# Shaping a minibinder against a bacterial LUD domain

The binder covers a surface of a bacterial LUD domain-containing protein where helices and loops meet, mixing hydrophobic side chains, arginines and exposed backbone. It is a 92-residue minibinder that faces this surface with its first and third helices. All structures and binding effects here are computed and would need experiments to confirm them.

Target sequence: MKEKILADFHRKRAGRVIENMKRRNIDGAYFPDRRGAISHICGLIPAGSTVGLGGSVTIVESGLVDALRGLDAKLLDRYKDGVSPEEVFEMRRRGMTADVFIASCNAISYDGRLVNQDGLGNRVGGIIFGPEKVILMAGMNKLVPTVEDGARRIKEYVAPLNSVRFGADTPCARTGFCDDAACFPPSRICNQLTIIEASAAPGRITVVLVGEELGF

Starting design: GLSRRERLREQARALKRQAVHPMRAATGNGSDDPLAVRRAYRASNSTPESREEQADVDFFIWFYLRQAAKLLQEIGADDSDEDYAQIERLLS

A model of the two together, with the target as the first chain:
């Protein structure tokens, strides 16, 4: 069955990428499905931790946020119904000093580097510095040969798709294609491009790879 | 060029347009009245599930409006200022 071949393929690719990330002080784990990945992520969070979210549709739609709500943790849950935008803004700021910061990742190169594009900056900010522990959940669709391919994947696919979903007034939301030369504030939402090549703190960043397609 | 006051006012108006645009996109509402657009958007975003899906969009609508209000306050605008009053109504 194609599913069994694909699962074995993902496992092999994840194993190699995890080895490469390890050399860069970035921990990795692989799970064939999101249920196991979510269970693992929840097990990495110490009881009583403040947990920040570097939000994406991915972490909400995967069921991860729901699972985090069940923990003995102080979740900065900006997705909870009834939270005011002022409270959301403060949660985004407080996330920069959370004990654990949880986010998605836009692209991961085969050699273990992490590529992210952000608009406001709090997601990439929390990944780069502040939180004691960072846990990233990423589907196998996020693997790319090189950092350059990662940046290209983001600008050619991820960002345009997000801009359409967002209803942004950007060239890519209008056409489906990036026109970076014509894209400037205030409408521009591709404001930070970050590449993490290694971590100074062993074990601070853990990437949990999932044998499914997650997000964009 | 534009004076500092004129530049900040134009920036505030541009931010207001960025706040309204996602609401127009979600509803197809082409009204010239931003408050009518917001009413349509709120009606279309009325369930807990919809609000969860739109949470980050809703935050950025607020964020753009907040930034616009701050720029107008920087040039001394208050409730008698037409631009400021409309932004405050959109925030409420």
């Amino acid at each position: 069955m194609k599913e069994k071949i694909l699962a074995d393929f993902h496992r092999k690719r994840a194993g190699r990428v995890i080895e490469n990330m390890k050399r860069r002080n970035i921990d990795g784990a692989y799970f064939p499905d999101r249920r196991g990945a979510i269970s693992h992520i929840c097990g990495l969070i110490p009881a009583g931790s403040t947990v920040g979210l570097g939000g994406s549709v991915t972490i909400v739609e995967s069921g991860l946020v729901d699972a985090l709500r069940g923990l003995d943790a102080k979740l900065l849950d900006r997705y909870k119904d009834g939270v005011s935008p002022e409270e959301v803004f403060e949660m985004r700021r407080r996330g920069m000093t959370a004990d654990v910061f949880i986010a998605s990742c836009n692209a991961i190169s085969y050699d273990g580097r992490l590529v992210n594009q952000d608009g406001l900056g709090n997601r990439v900010g929390g990944i780069i510095f502040g939180p004691e522990k960072v846990i990233l959940m990423a589907g196998m669709n996020k693997l790319v040969p090189t950092v350059e391919d990662g940046a290209r994947r983001i600008k050619e696919y991820v960002a345009p798709l997000n801009s359409v979903r967002f209803g942004a007034d950007t060239p890519c939301a209008r056409t489906g294609f990036c026109d970076d030369a014509a894209c400037f504030p205030p409408s521009r939402i591709c404001n930070q491009l970050t590449i993490i090549e290694a971590s100074a703190a062993p074990g601070r960043i853990t990437v949990v790879l999932v044998g499914e397609e997650l997000g964009f | 060029g534009l004076s500092r006051r004129e530049r900040l006012r134009e920036q505030a108006r541009a931010l207001k347009r960025q706040a309204v645009h996602p609401m127009r996109a979600a509803t197809g509402n082409g009204s010239d009245d931003p408050l009518a657009v917001r009413r349509a958007y709120r009606a279309s975003n009325s369930t807990p599930e919809s609000r969860e899906e739109q949470a980050d969009v809703d935050f950025f609508i607020w964020f753009y409006l907040r930034q616009a209000a701050k720029l107008l306050q920087e040039i001394g605008a208050d409730d008698s200022d037409e631009d400021y009053a409309q932004i405050e109504r959109l925030l409420s």

Each trial mutates the running best and is compared with it.

## 1. What does Q18→L/D56→N/Y64→K mean for binding?

Predicted binding is reduced. In helix 3, binder D56 forms salt bridges with target R78 and R92 and a hydrogen bond with Y79, whereas neutral asparagine only grazes the arginines. Binder L18 keeps its packing in helix 1, and K64 loses a marginal contact. The missing charge is a plausible cause, though no mutation is tested alone.

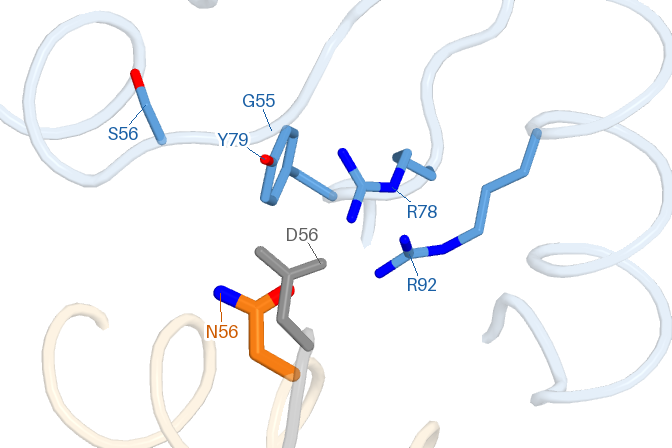
D56→N near target R78, Y79 and R92, with the old side chain gray, the new one orange and target residues blue. Throughout, dashed lines are the polar contacts of just the one model drawn; only those that persist from model to model count as bonds in the text.

## 2. Is there any benefit from L15→K/V57→L/F60→M?

None: predicted binding is far worse. Binder L15 originally rests on target P186, V57 on F166, and F60 on L120 and F166. The variant cannot be placed reliably on the target, so its contacts are unknown and the loss cannot be traced to one mutation.

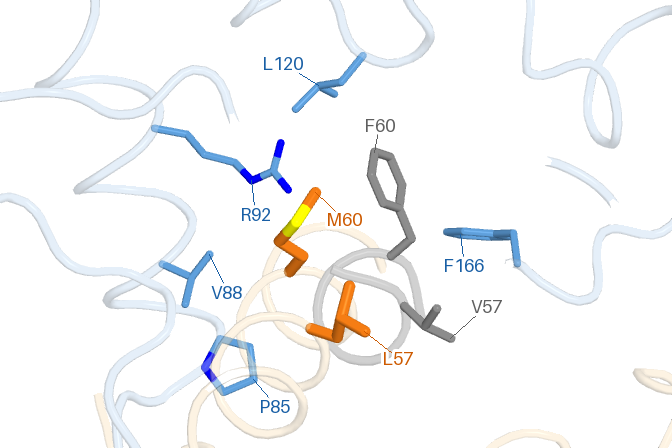
F60→M and V57→L, laid onto the earlier design's pose, near target L120 and F166.

## 3. How does F59→E alter recognition of the target?

Modelled recognition worsens greatly. Binder F59, in helix 3, lies against target V88, F89, R92 and L120. Glutamate pairs with R78 and R92 but leaves F89 and L120, while binder D56 loses its hold on R78 and Y79. New salt bridges apparently cannot replace a large hydrophobic ring here.

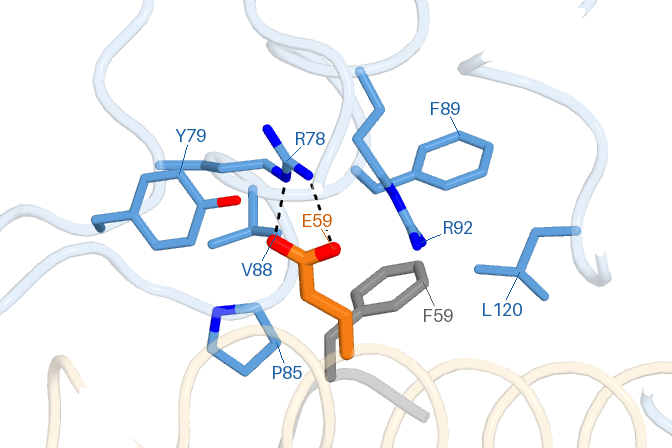
F59→E among target R78, V88, F89, R92 and L120.

## 4. What is the effect of F60→W?

Neutral, by prediction. Tryptophan keeps the binder's packing on target L120 and F166 and also reaches G119. The site seems to have room for a larger ring without rewarding it.

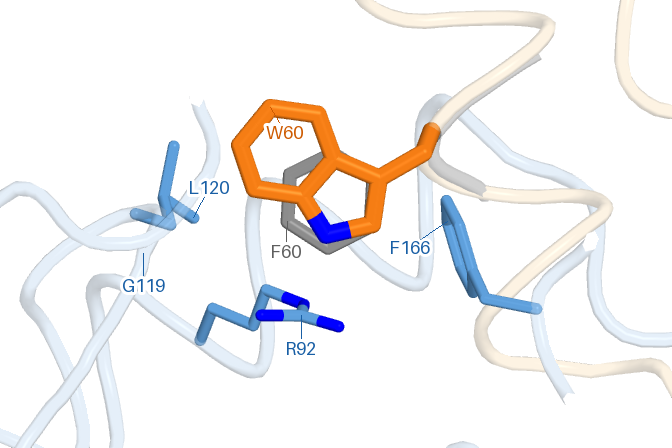
F60→W beside target G119, L120 and F166.

## 5. What does E52→L mean for binding?

Predicted binding is about the same. Binder E52, in helix 3, pairs with target R69 but also sits near the negative D66. Leucine gives up both attraction and repulsion and packs on target V60 and Y79, while binder D56 loses contact with Y79. These changes may roughly cancel.

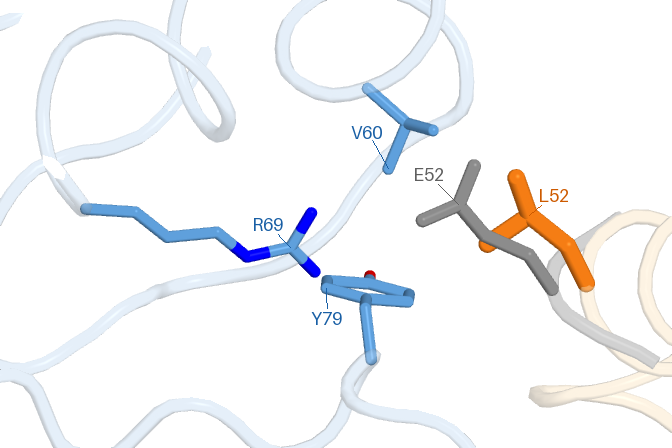
E52→L near target V60, R69 and Y79.

## 6. Does F60→Y bring any benefit?

No benefit or harm is predicted. The binder's ring stays on target F166, and a hydrogen bond to the L120 backbone replaces packing on that residue. Such a bond may gain little, since both partners could otherwise bond to water.

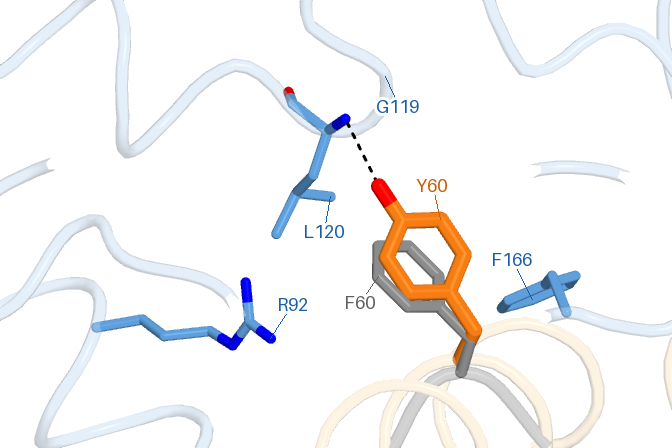
F60→Y beside target L120 and F166.

## 7. How does F59→W alter recognition?

Modelled recognition is essentially unchanged. Binder W59 retains the packing on target V88, F89, R92 and L120, and adds contact with P85, including a hydrogen bond to its backbone. Phenylalanine seems already to supply what this patch needs.

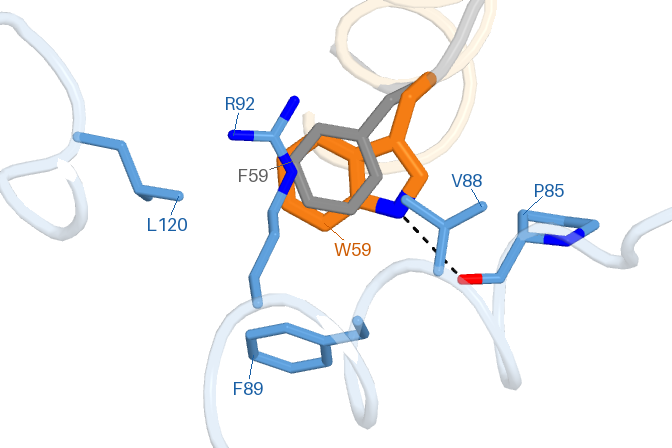
F59→W among target P85, V88, F89, R92 and L120.

## 8. What is the effect of L15→Y/Q18→R/P22→S?

Positive, by prediction, and this variant becomes the running best. All these mutations lie in the binder's helix 1. Y15 rests on target P186, as leucine did. R18 trades glutamine's packing on target S187 for A168 and adds a hydrogen bond to the P186 backbone.

Binder P22 only packs on target G167, whereas serine hydrogen-bonds to the backbone of F166 and G167. Unlike proline, serine can donate hydrogen bonds, which may suit this exposed backbone, but the credit belongs to the group.

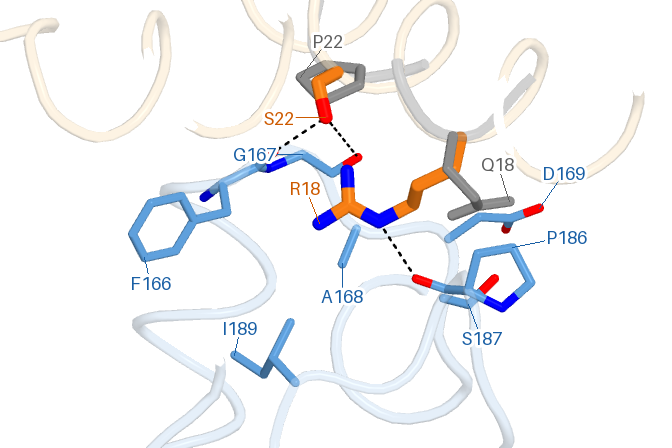
Q18→R and P22→S near target F166, G167, A168 and P186.

## 9. What does A55→L mean for binding?

Predicted binding is reduced, so alanine stays. Either side chain at this helix 3 position packs on target Y79. With leucine, however, binder H21 loses its hydrogen bond to target G167, and binder E52 its salt bridge to R69. The extra bulk may shift the binder, though the local contacts do not explain the loss.

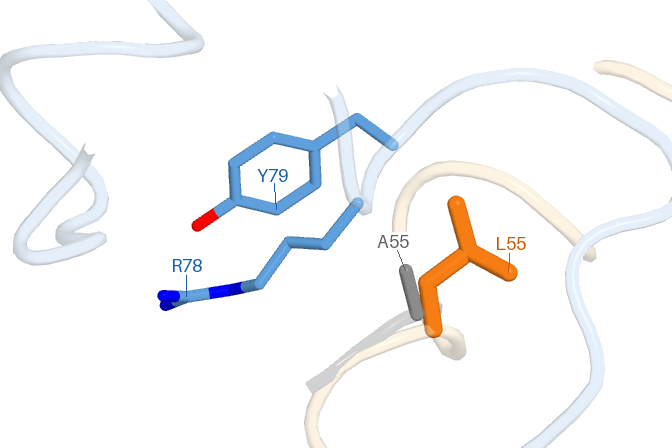
A55→L beside target R78 and Y79.

## 10. Is there any benefit from R18→Q?

Yes, a predicted benefit, and the restored glutamine joins Y15 and S22 in the running best. Where binder R18 bonds to the backbone of target P186, Q18 hydrogen-bonds to S187 and the backbone of G167 and D169. Its shorter amide, both donor and acceptor, appears to fit between these loops better.

Binder D56 also gains a salt bridge to target R165, and binder F60 shifts from L120 to I189. In hindsight, the gain in trial 8 probably comes from Y15, S22 or both.

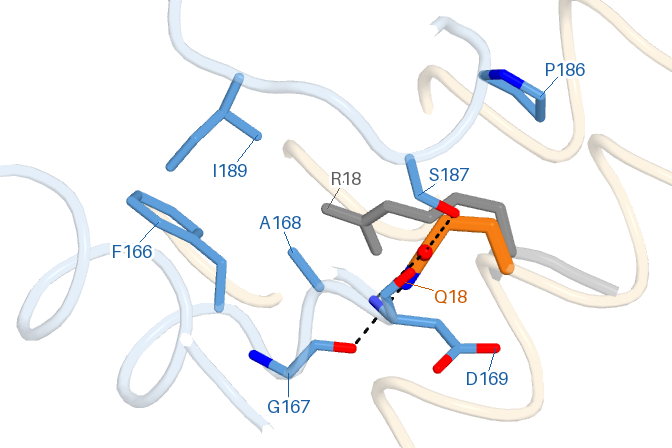
R18→Q among target G167, D169, P186 and S187.

## 11. How does Q18→L/P48→E/E52→R alter recognition?

Modelled recognition worsens. Binder L18 packs on target P186 and S187 but cannot make glutamine's side-chain hydrogen bonds. In helix 3, E48 puts a negative charge beside target D81, which proline only brushes. Binder R52 reverses the earlier compromise, attracting target D66 and repelling R69. The lost bonds and the new repulsion at D81 could both contribute.

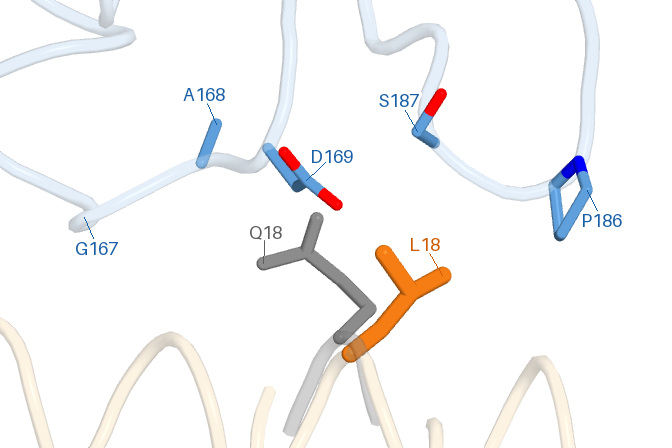
Q18→L near target G167, D169, P186 and S187.

## 12. What is the effect of S22→L/V57→I/F60→I?

Negative, by prediction. Binder L22 loses serine's hydrogen bonds to target F166 and G167. Binder I57 keeps valine's contact with F166 but not R165, and I60 makes no lasting contact where phenylalanine meets F166 and I189. The grip around target F166 appears to loosen, with no single mutation clearly responsible.

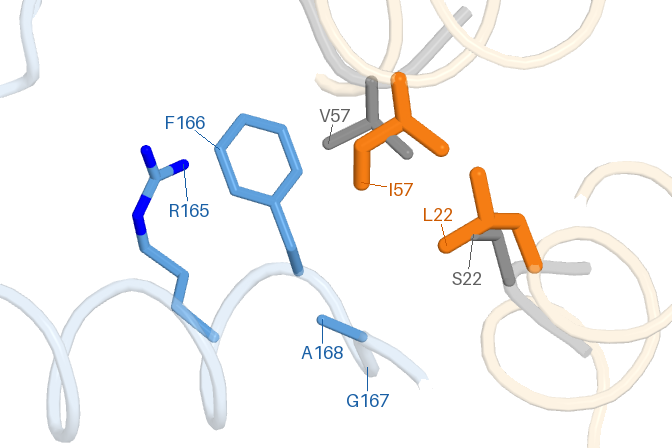
S22→L and V57→I near target R165, F166 and G167.

## 13. What does Y64→I mean for binding?

Predicted binding hardly changes. Binder Y64, in helix 3, packs on target P186 and hydrogen-bonds to its backbone, while isoleucine scarcely reaches it. That contact seems dispensable, perhaps because binder Q18 now packs on P186.

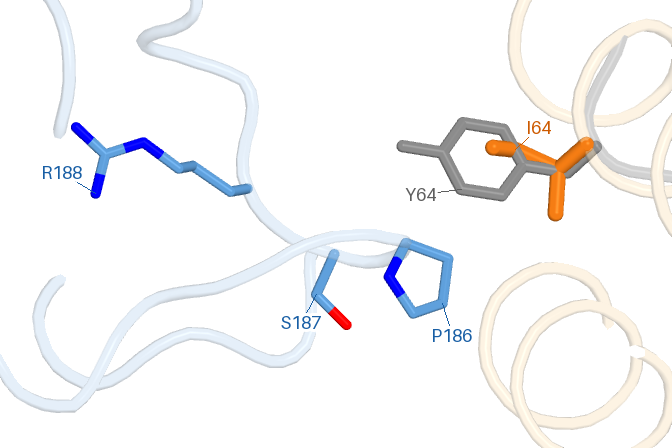
Y64→I near target P186, S187 and R188.

## 14. Does E52→F bring any benefit?

Neither benefit nor harm is predicted. Binder F52 exchanges glutamate's mixed charge contacts for packing on target V60, V65 and Y79. As with leucine, this looks like an even trade.

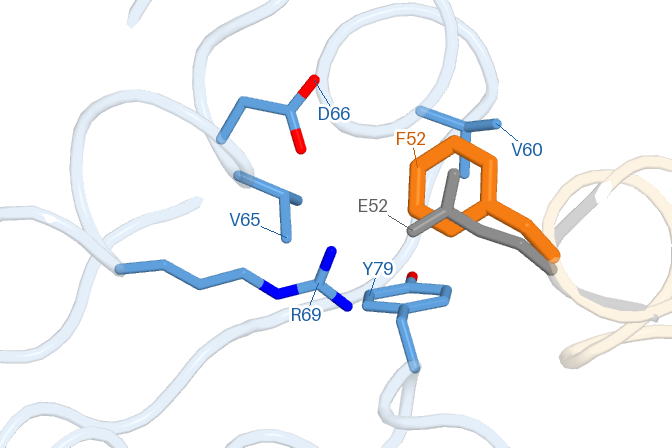
E52→F among target V60, V65, D66, R69 and Y79.

## 15. How does A14→G/F59→V/F60→R alter recognition?

Modelled recognition worsens. In helix 1, glycine nearly loses the contact that binder A14 makes with target P186. Binder V59 still meets target V88 and F89 but no longer R92 or L120, and binder R60 keeps F166 but loses I189. Removing both rings probably thins the hydrophobic contact, although glycine may also destabilize its helix.

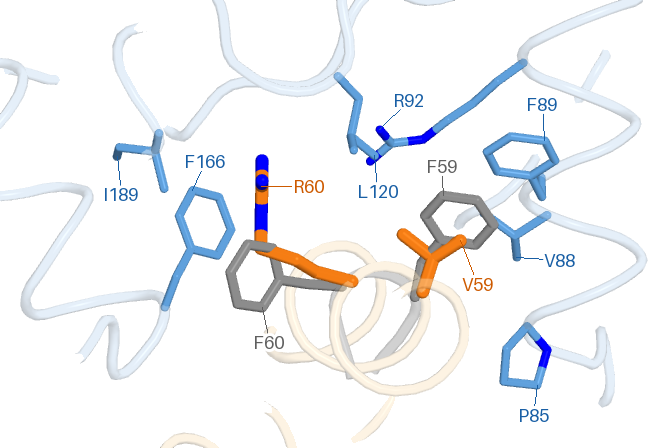
F59→V and F60→R near target V88, F89, L120, F166 and I189.

## 16. What is the effect of A14→E?

Neutral, by prediction. Binder E14 packs on target P186 just as alanine does, and its charge finds no partner on the target, so alanine stays.

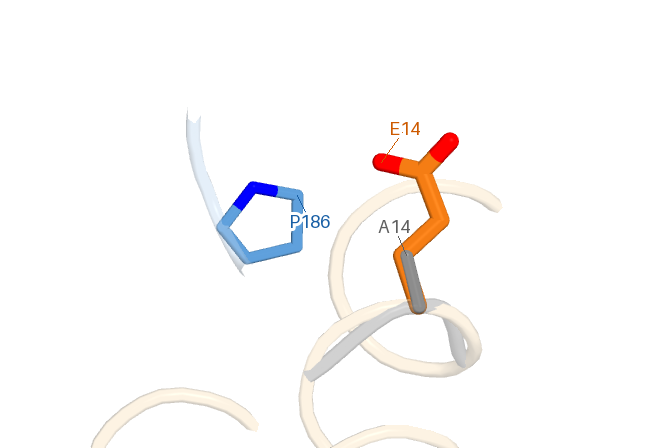
A14→E beside target P186.

## Which design comes out best?

The design from trial 10, which differs from the start only by L15→Y/P22→S. It is predicted to bind far better than the start, with a confidently modelled interface.

Final design: GLSRRERLREQARAYKRQAVHSMRAATGNGSDDPLAVRRAYRASNSTPESREEQADVDFFIWFYLRQAAKLLQEIGADDSDEDYAQIERLLS

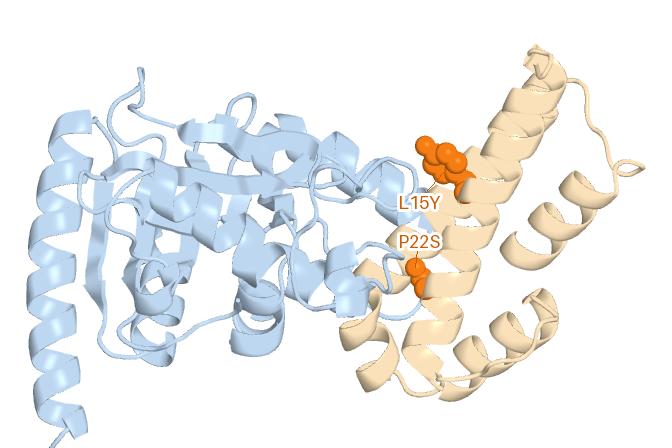
The final complex, with the target pale blue, the binder pale orange and side chains that differ from the start as orange spheres.

## What does this target want from a binder?

Along helix 3, the predictions favor aromatic rings at binder position 59, over target V88, F89 and L120, and at position 60, against F166. Phenylalanine suffices at both. They favor a small residue at binder position 55 and appear to favor aspartate at 56, among target R78, R92 and R165. Binder W62 and F63 extend the hydrophobic contact but are untested.

Along helix 1, they favor glutamine at binder position 18, bonding to the target's loops. They also favor the pairing of tyrosine at 15, against target P186, with serine at 22, bonding to the backbone of F166 and G167.

Binder positions 14, 52 and 64 tolerate the single substitutions tried. The predictions argue most clearly against glutamate at 59 and leucine at 55. On weaker evidence from combined mutations, they also discourage leucine at 18 or 22 and the loss of the ring at 60.